# Nanobody variants against a helical site on ribosomal protein S23

The target is the bacterial 30S ribosomal protein S23: MNVKVIKSYRDLIVWQKAHALGKKVIEICSKFPNIEEARIIKKQFIRAATSIPANIAEGYGGNKGRVFQNSLTIARRETTETDYWLLLSYELGYISHVSIKIFID

The starting binder is a nanobody (VHH): QVQLQESGGGLVQPGGSLRLSCAASGFTSYAYKDSWVRQAPGEGREWVSSIYNIIGDTYYADSVKGRFTIARDNVKNTLYLLMDSLKSDDTAVYYCARQGIFLPEESWGQGTQVTVSS

Here is the predicted structure of the unmutated complex.
Amino acid sequence: MNVKVIKSYRDLIVWQKAHALGKKVIEICSKFPNIEEARIIKKQFIRAATSIPANIAEGYGGNKGRVFQNSLTIARRETTETDYWLLLSYELGYISHVSIKIFID
Amino acid sequence: QVQLQESGGGLVQPGGSLRLSCAASGFTSYAYKDSWVRQAPGEGREWVSSIYNIIGDTYYADSVKGRFTIARDNVKNTLYLLMDSLKSDDTAVYYCARQGIFLPEESWGQGTQVTVSS
Repeated sequence: MNVKVIKSYRDLIVWQKAHALGKKVIEICSKFPNIEEARIIKKQFIRAATSIPANIAEGYGGNKGRVFQNSLTIARRETTETDYWLLLSYELGYISHVSIKIFID
Repeated sequence: QVQLQESGGGLVQPGGSLRLSCAASGFTSYAYKDSWVRQAPGEGREWVSSIYNIIGDTYYADSVKGRFTIARDNVKNTLYLLMDSLKSDDTAVYYCARQGIFLPEESWGQGTQVTVSS
């Protein structure tokens, strides 16, 4: 049995996955076309994705009871928003079929 | 939360065909993987097939390749499994499951019985 001692938010599996997701979103958005509507969407996509690990980290640093639960709820909502921006970006052709497979895998 | 309900199971002769349906209601995520998983009596669950809703890519276990087809109707929010050339080995309870790509949560249906018997 592996027991992991949690000393900071960086030890949380949920934060580690969220942090990696935020970096993947920034990387894929760098390939968006250089047009105004794509810049608007990229801003929203990156904001939502990076808010996930930021909210987990912020809540973990505070009171682990109610404040942390509220932060996790916000992080979950931001995950749903990130999910929407992925769908929209793919449907608009800003993310290639090959590129989106990197997210899925 | 998403609720999944399977239907279309039944008794069928070897070599026959069935179409399973899995109706989804509610919401979990925009990007997800839908799967069929089966469980024969006294055995563990065996993954059968998956489809990703955004890209449409489909995947099959070797045991069902060429005989089963997974499909989605996005308008009806319904997952299908077309089963052809059924064998007695395909007898099982068939479950549908949905997993969000960004959220690790899985939702499962209650299952539908498929029995292949002569």

The site is helical, comprising target Leu21, a stretch from Arg76 to Tyr90 and another from His97 to Ile104. Residues are numbered sequentially along each chain, without an antibody numbering scheme. All structures, and all judgments of whether a replacement helps, harms or leaves binding alone, come from computation rather than measurement. Each step modifies the running best and is compared with it.

## CDR1 and CDR2

Step 1 makes the replacement Tyr30Lys in the binder's CDR1, and the variant ranks lower than the start. An aromatic ring gives way to a flexible, positively charged chain. Neither design can be placed reliably on the target, so contacts cannot explain the difference. Tyr30 stays.

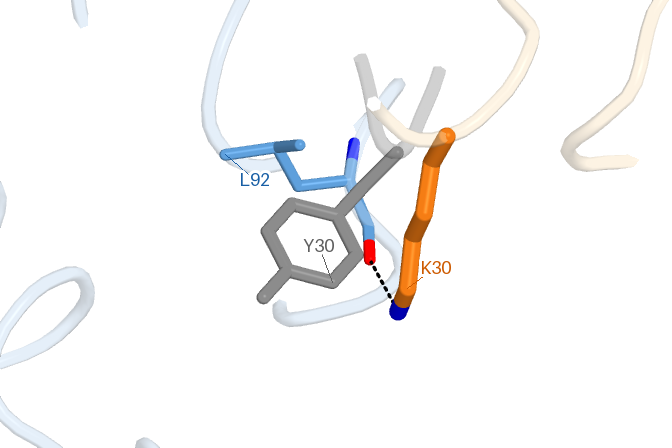
Tyr30Lys is shown near target Leu92, with the old binder laid onto the new pose, the old side chain in gray, the new one in orange and the target residue in blue. These views use one predicted model apiece and draw its polar contacts as dashes; the text follows the consensus of the predictions, so the two can differ.

Step 2, Gly56Asp in CDR2, ranks higher and becomes the running best. Asp56 has no persistent partner on the target, so any benefit is probably indirect. Replacing glycine restricts the backbone, which may help the loop settle into a useful shape.

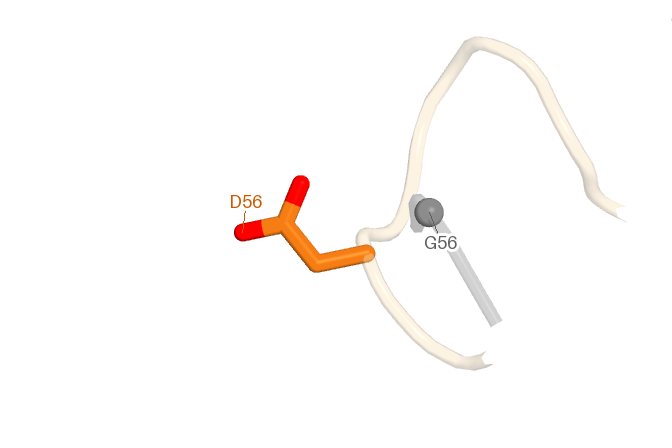
Gly56Asp is shown with no target residue close enough to be drawn.

In step 3, Ala31Thr in CDR1 is predicted to improve binding and is carried forward. Ala31 only grazes target Asp83. Thr31 hydrogen-bonds to that aspartate through both backbone and side chain, and rests against it and target Leu87. Threonine offers a hydroxyl and a methyl group together, which plausibly suits a carboxylate beside a leucine. Elsewhere, binder Tyr30 gains contact with Leu87, while binder Phe27, Ile54 and Phe102 part from target Thr80, Leu87 and Thr82, respectively.

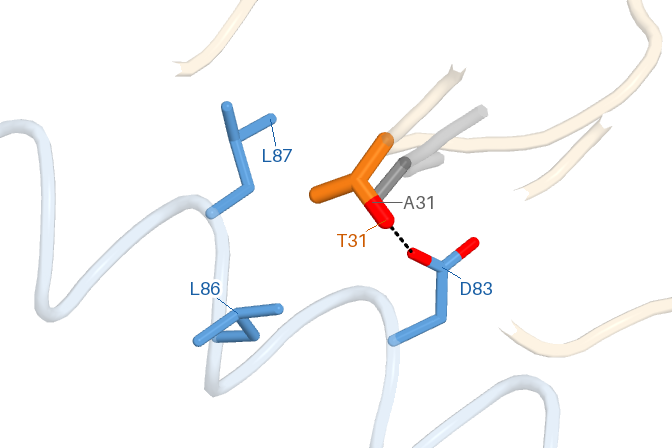
Ala31Thr is shown with target Asp83, Leu86 and Leu87.

## CDR2 and CDR3

Step 4 combines Ile55Leu in CDR2 with Phe102Leu in CDR3, and the design ranks far higher. Where Ile55 reaches only target Ile100, Leu55 lies against His97, Ile100, Lys101 and Ile104. Leu102 retains the phenylalanine's contacts with target Leu21, Asp83, Leu86 and Phe103, and adds Thr82. Binder Ile54 loses touch with Ile100. Both replacements preserve hydrophobic character, so a better fit of shape is the likely explanation, although neither can be credited alone. Both leucines enter the running best.

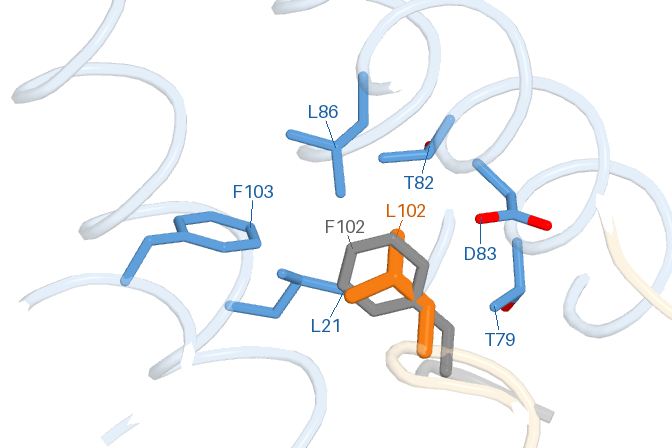
Phe102Leu is shown among target Leu21, Thr79, Thr82, Asp83, Leu86 and Phe103.

Step 5 pairs Asp57Gln in CDR2 with Leu103Asp in CDR3 and is predicted to impair binding. Asp57 sits against target His97, hydrogen-bonds to it and forms a salt bridge with Lys101; neutral Gln57 offers only a hydrogen bond to Lys101. Leu103 touches target Thr79, whereas Asp103 finds no lasting contact. Binder Ile54 regains Ile100, but Leu55 loses Ile100 and Ile104, and the salt bridge from binder Glu105 to target Arg76 disappears. Either replacement could be responsible, and neither is kept.

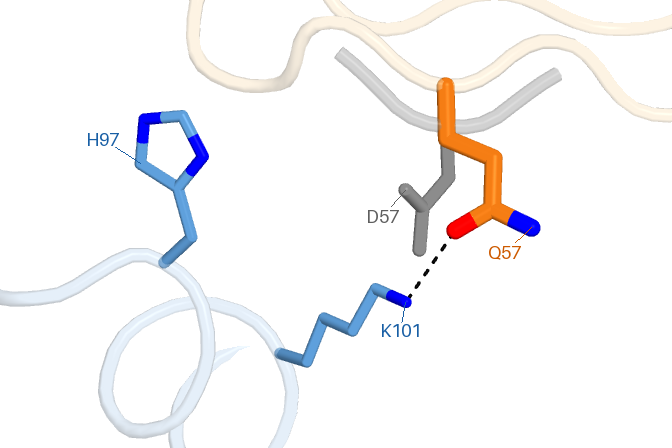
Asp57Gln is shown beside target His97 and Lys101.

With Asp57Pro alone, step 6 ranks lower. Proline has neither a charge nor a side chain able to hydrogen-bond, and the links to target His97 and Lys101 vanish. Binder Leu102 also separates from target Leu21, while Ile54 picks up Ile100. The lost polar interactions probably matter, and proline's constraint on the backbone may add to the cost.

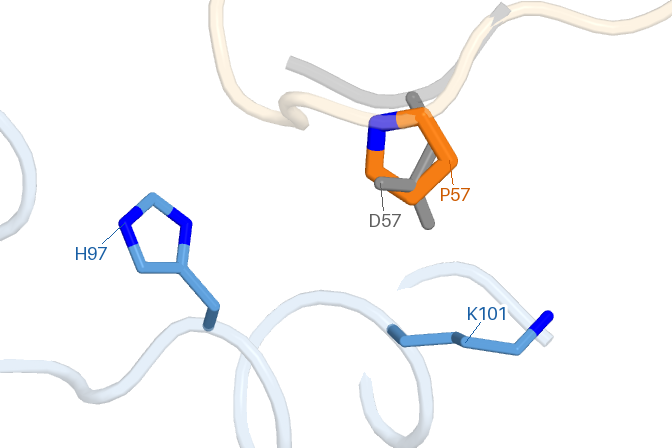
Asp57Pro is shown with target His97 and Lys101.

Step 7 introduces Leu55Gly and Leu103Ile, and the ranking is essentially unchanged. Gly55 gives up all of the leucine's side-chain contacts but makes a backbone hydrogen bond to target Tyr90. Ile103 meets target Thr80 and Asp83 in place of Thr79. Binder Ile54 gains target Ile100, Leu102 loses target Phe103, and Glu105 loses its salt bridge. Gains and losses may offset each other, so the result does not show that removing Leu55 alone is harmless. The running best keeps both leucines.

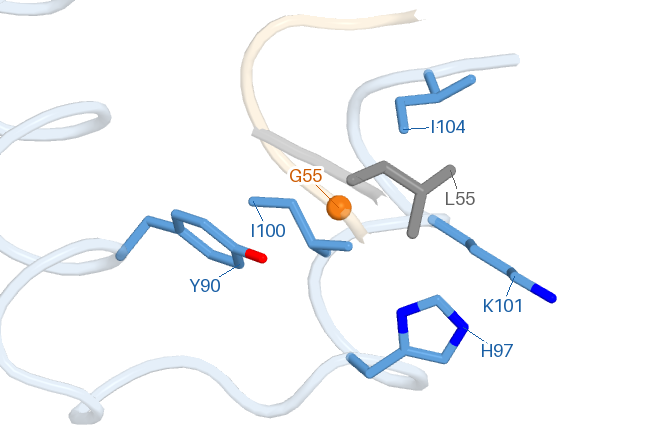
Leu55Gly is shown with target Tyr90, His97, Ile100, Lys101 and Ile104.

Asp57Trp, in step 8, is predicted to impair binding. The indole leans on target Lys101, but the salt bridge and the interactions with His97 are gone. No contacts change elsewhere, which supports the inference that this part of the target favors a small acidic partner over added bulk. Asp57 is retained.

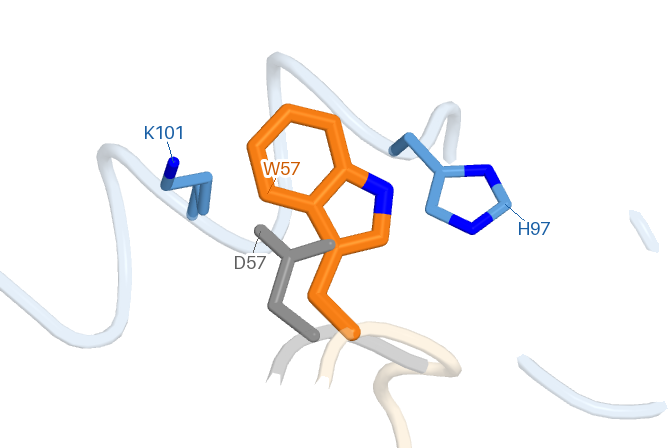
Asp57Trp is shown next to target His97 and Lys101.

Step 9 joins Asp57Tyr to Leu102Gln and ranks far lower. The variant has no dependable placement, so only the former contacts can guide interpretation. Tyrosine removes the charge that pairs with target Lys101, and glutamine puts a polar amide where leucine lies among target Leu21, Leu86 and Phe103. Both are plausible liabilities, but their shares cannot be separated.

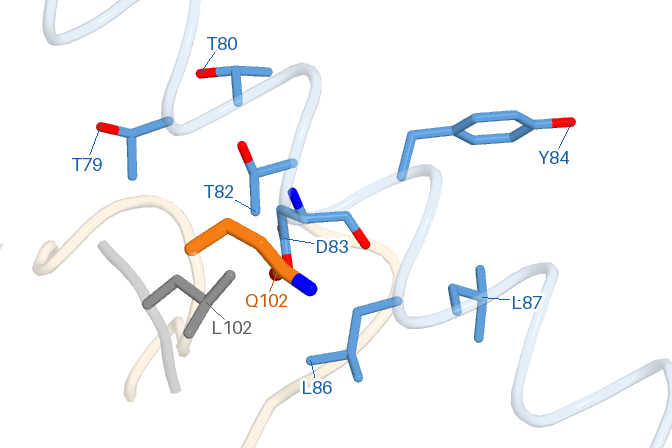
Leu102Gln is shown with the variant laid onto the earlier design's pose, near target residues including Thr82, Asp83 and Leu86.

## CDR1 and CDR2 along the target helices

In step 10, Thr31Ala ranks lower. Alanine preserves the backbone hydrogen bond to target Asp83 but loses the side-chain bond, along with the close fit that Thr31 has in the running best against Asp83, Leu86 and Leu87. This reversal agrees with step 3 and indicates that the threonine still contributes once Leu55 and Leu102 are present.

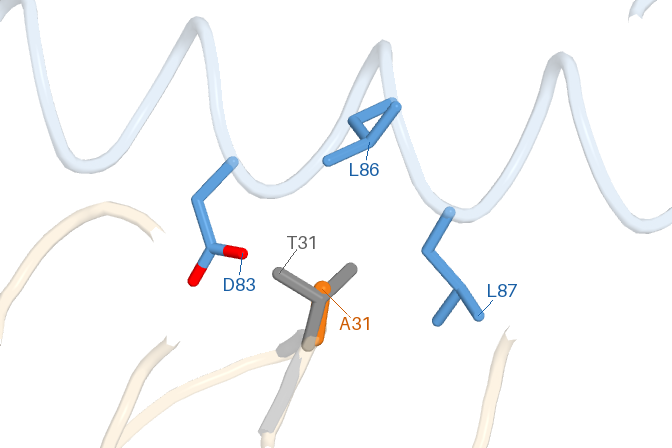
Thr31Ala is shown with target Asp83, Leu86 and Leu87.

Step 11, Leu55Trp, is predicted to impair binding severely. Tryptophan touches the same target residues as leucine: His97, Ile100, Lys101 and Ile104. Binder Ile54 gains Ile100, but the salt bridges from binder Asp57 to Lys101 and from binder Glu105 to Arg76 both break. The large ring may shift the nanobody enough to disturb these pairs. An unchanged set of neighbors at the replaced position can therefore conceal a poorer overall fit.

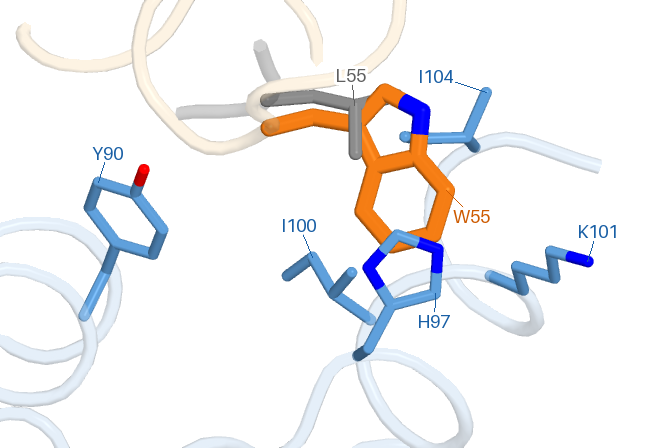
Leu55Trp is shown among target Tyr90, His97, Ile100, Lys101 and Ile104.

The CDR2 replacement Ile54Asn, in step 12, ranks far lower. Ile54 nestles against target Leu86 and Tyr90, while the asparagine variant cannot be positioned with confidence. The two side chains are broadly similar in size, so the likely difficulty is a polar amide facing a largely nonpolar surface.

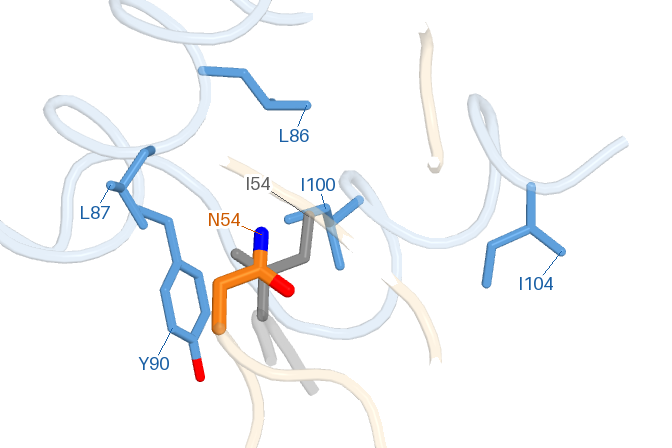
Ile54Asn is shown with target Leu86, Leu87, Tyr90, Ile100 and Ile104.

Step 13 makes Tyr30Phe, which leaves predicted binding about the same. Like tyrosine, phenylalanine lies against target Thr80, Asp83, Tyr84 and Leu87, and its backbone hydrogen-bonds to Asp83. The ring and backbone appear to do the work, with little contribution from the hydroxyl. Tyr30 remains in the running best.

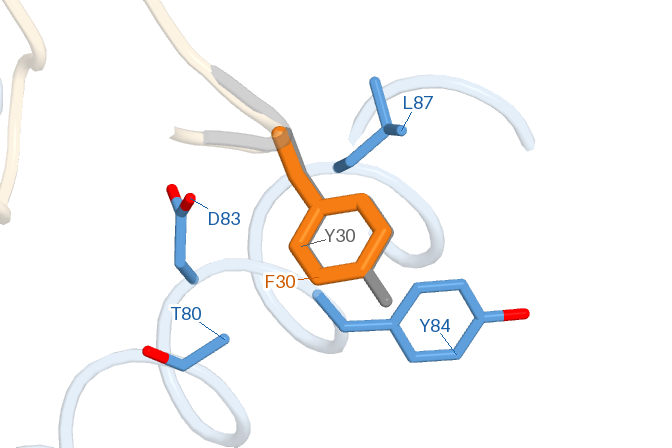
Tyr30Phe is shown beside target Thr80, Asp83, Tyr84 and Leu87.

For Ile54Thr, in step 14, the prediction is a large loss of binding. Thr54 still touches target Tyr90 but exchanges Leu86 for Ile100, and binder Ile101 gains contact with target Phe103. Threonine shares isoleucine's branching but is shorter and more polar. Together with the asparagine result, this suggests that position 54 needs a hydrophobic side chain that reaches Leu86.

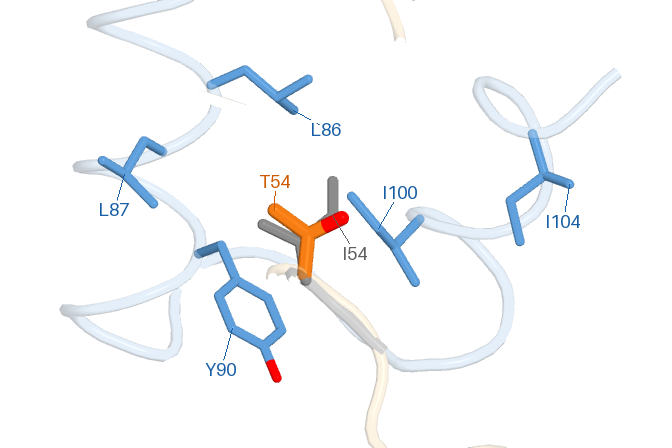
Ile54Thr is shown near target Leu86, Leu87, Tyr90, Ile100 and Ile104.

Step 15, Thr31Asn, ranks lower. Asparagine maintains the hydrogen bonding to target Asp83 and adds a bond to that residue's backbone. It stays against Asp83 and Leu87 but loses Leu86, while binder Ile54 gains Ile100. The extra hydrogen bond apparently does not make up for threonine's nonpolar contact, perhaps because an amide is costly to remove from water next to leucines.

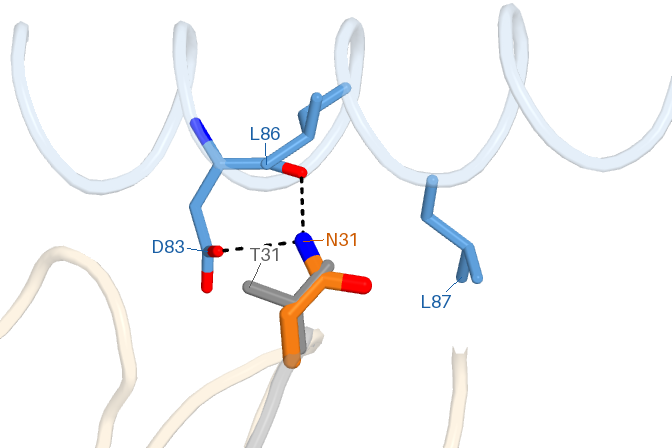
Thr31Asn is shown beside target Asp83, Leu86 and Leu87.

In step 16, Thr31Lys is predicted to impair binding greatly, and no reliable arrangement of the complex emerges. Lysine could in principle pair with target Asp83, but Thr31 also lies against Leu86 and Leu87. A long, charged side chain probably fits poorly in that partly hydrophobic space, despite the opposite charge nearby.

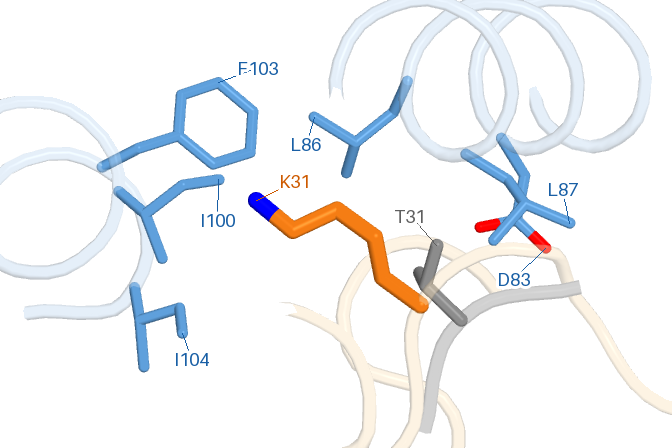
Thr31Lys is shown with the variant laid onto the earlier design's pose, near target residues including Asp83, Leu86 and Leu87.

Step 17 combines Tyr30Arg in CDR1 with Asn53Ser in CDR2, and the pair ranks far lower. Arg30 keeps the backbone hydrogen bond to target Asp83 and the contacts with Tyr84 and Leu87, but no longer fits against Thr80 and Asp83. Asn53 only brushes target Leu87 and Tyr90, and Ser53 brushes Tyr90 alone. Binder Thr31 also loses its close fit to Asp83, Leu55 leaves Ile104, and Glu105 loses its salt bridge to Arg76. The contacts point more toward the missing aromatic ring, although a role for Ser53 cannot be excluded.

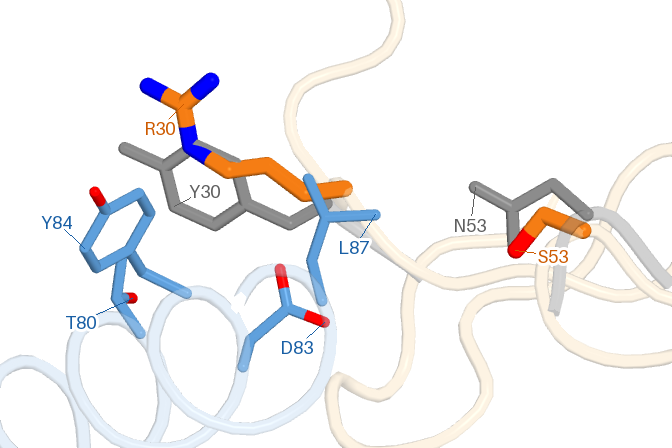
Tyr30Arg and Asn53Ser are shown with target Thr80, Asp83, Tyr84 and Leu87.

Together, Thr31Arg and Asp57Lys rank far lower in step 18, and the binder's position becomes uncertain. Arginine presumably meets the same difficulty as lysine at position 31. Lys57 reverses the charge facing target Lys101 and could turn attraction into repulsion. The step does not distinguish between these effects.

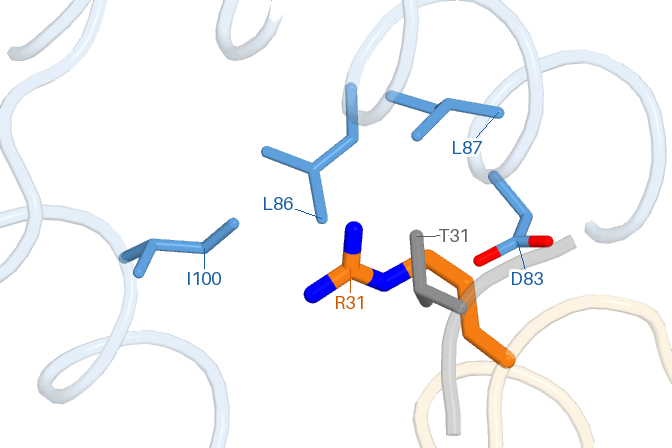
Thr31Arg is shown with target Asp83, Leu86, Leu87 and Ile100.

Step 19, Ile54Asp, is predicted to impair binding sharply and yields no trustworthy model of the complex. A carboxylate would have to shed water to take isoleucine's place against target Leu86 and Tyr90, with no opposite charge on either to compensate. This reading matches the other polar replacements at position 54, and Ile54 stays.

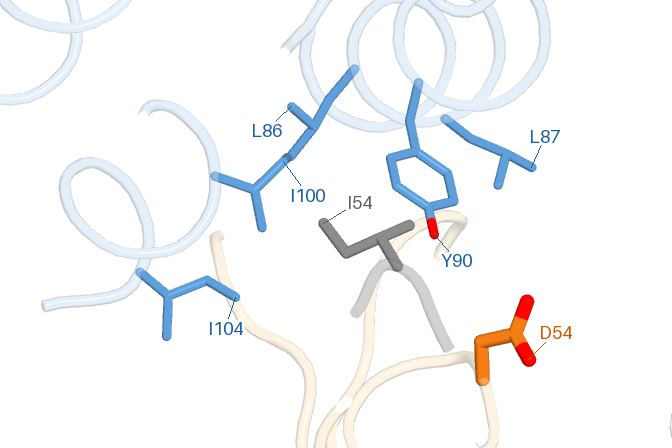
Ile54Asp is shown with the variant laid onto the earlier design's pose, near target Leu86, Leu87, Tyr90, Ile100 and Ile104.

## The whole interface

The best design overall is the one from step 4, carrying Ala31Thr, Ile55Leu, Gly56Asp and Phe102Leu. It ranks far higher than the start, and its interface is predicted with confidence.

Its sequence is: QVQLQESGGGLVQPGGSLRLSCAASGFTSYTYKDSWVRQAPGEGREWVSSIYNILDDTYYADSVKGRFTIARDNVKNTLYLLMDSLKSDDTAVYYCARQGILLPEESWGQGTQVTVSS

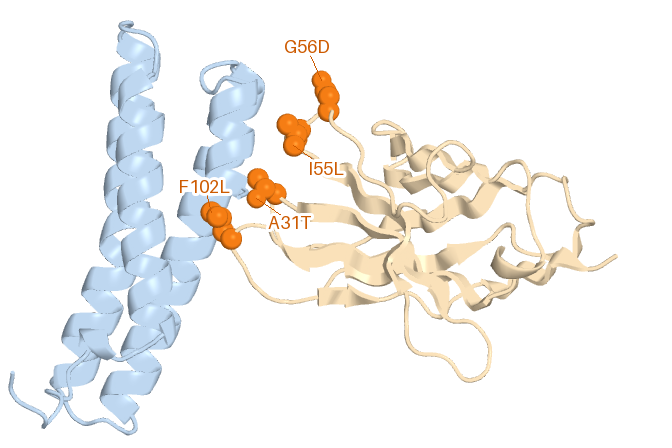
The whole final complex is shown with the target in pale blue, the binder in pale orange and the side chains that differ from the start as orange spheres.

The predictions favor a binder that covers the target's hydrophobic helical surface while supplying polar partners for Asp83, His97 and Lys101. In CDR1, this means an aromatic ring at position 30, either tyrosine or phenylalanine, and threonine at 31, which bonds to target Asp83 while touching Leu86 and Leu87.

In CDR2, they favor isoleucine at 54 against target Leu86 and Tyr90, and aspartate at 57 facing His97 and Lys101. Aspartate is preferred to glycine at 56 despite lacking a steady contact. Leucine suits 55, although glycine is tolerated there alongside Ile103. In CDR3, leucine at 102 fits among target Leu21, Leu86 and Phe103, with support only from paired replacements. Binder Tyr52, Leu103 and Glu105 complete the modelled interface at target Ile104, Thr79 and Arg76, respectively, but none is varied alone.

The predictions most strongly disfavor polar residues at binder position 54, long basic side chains at 31 and tryptophan at 55. They also count against giving up the acid at 57 or the ring at 30, since every variant that does so ranks lower.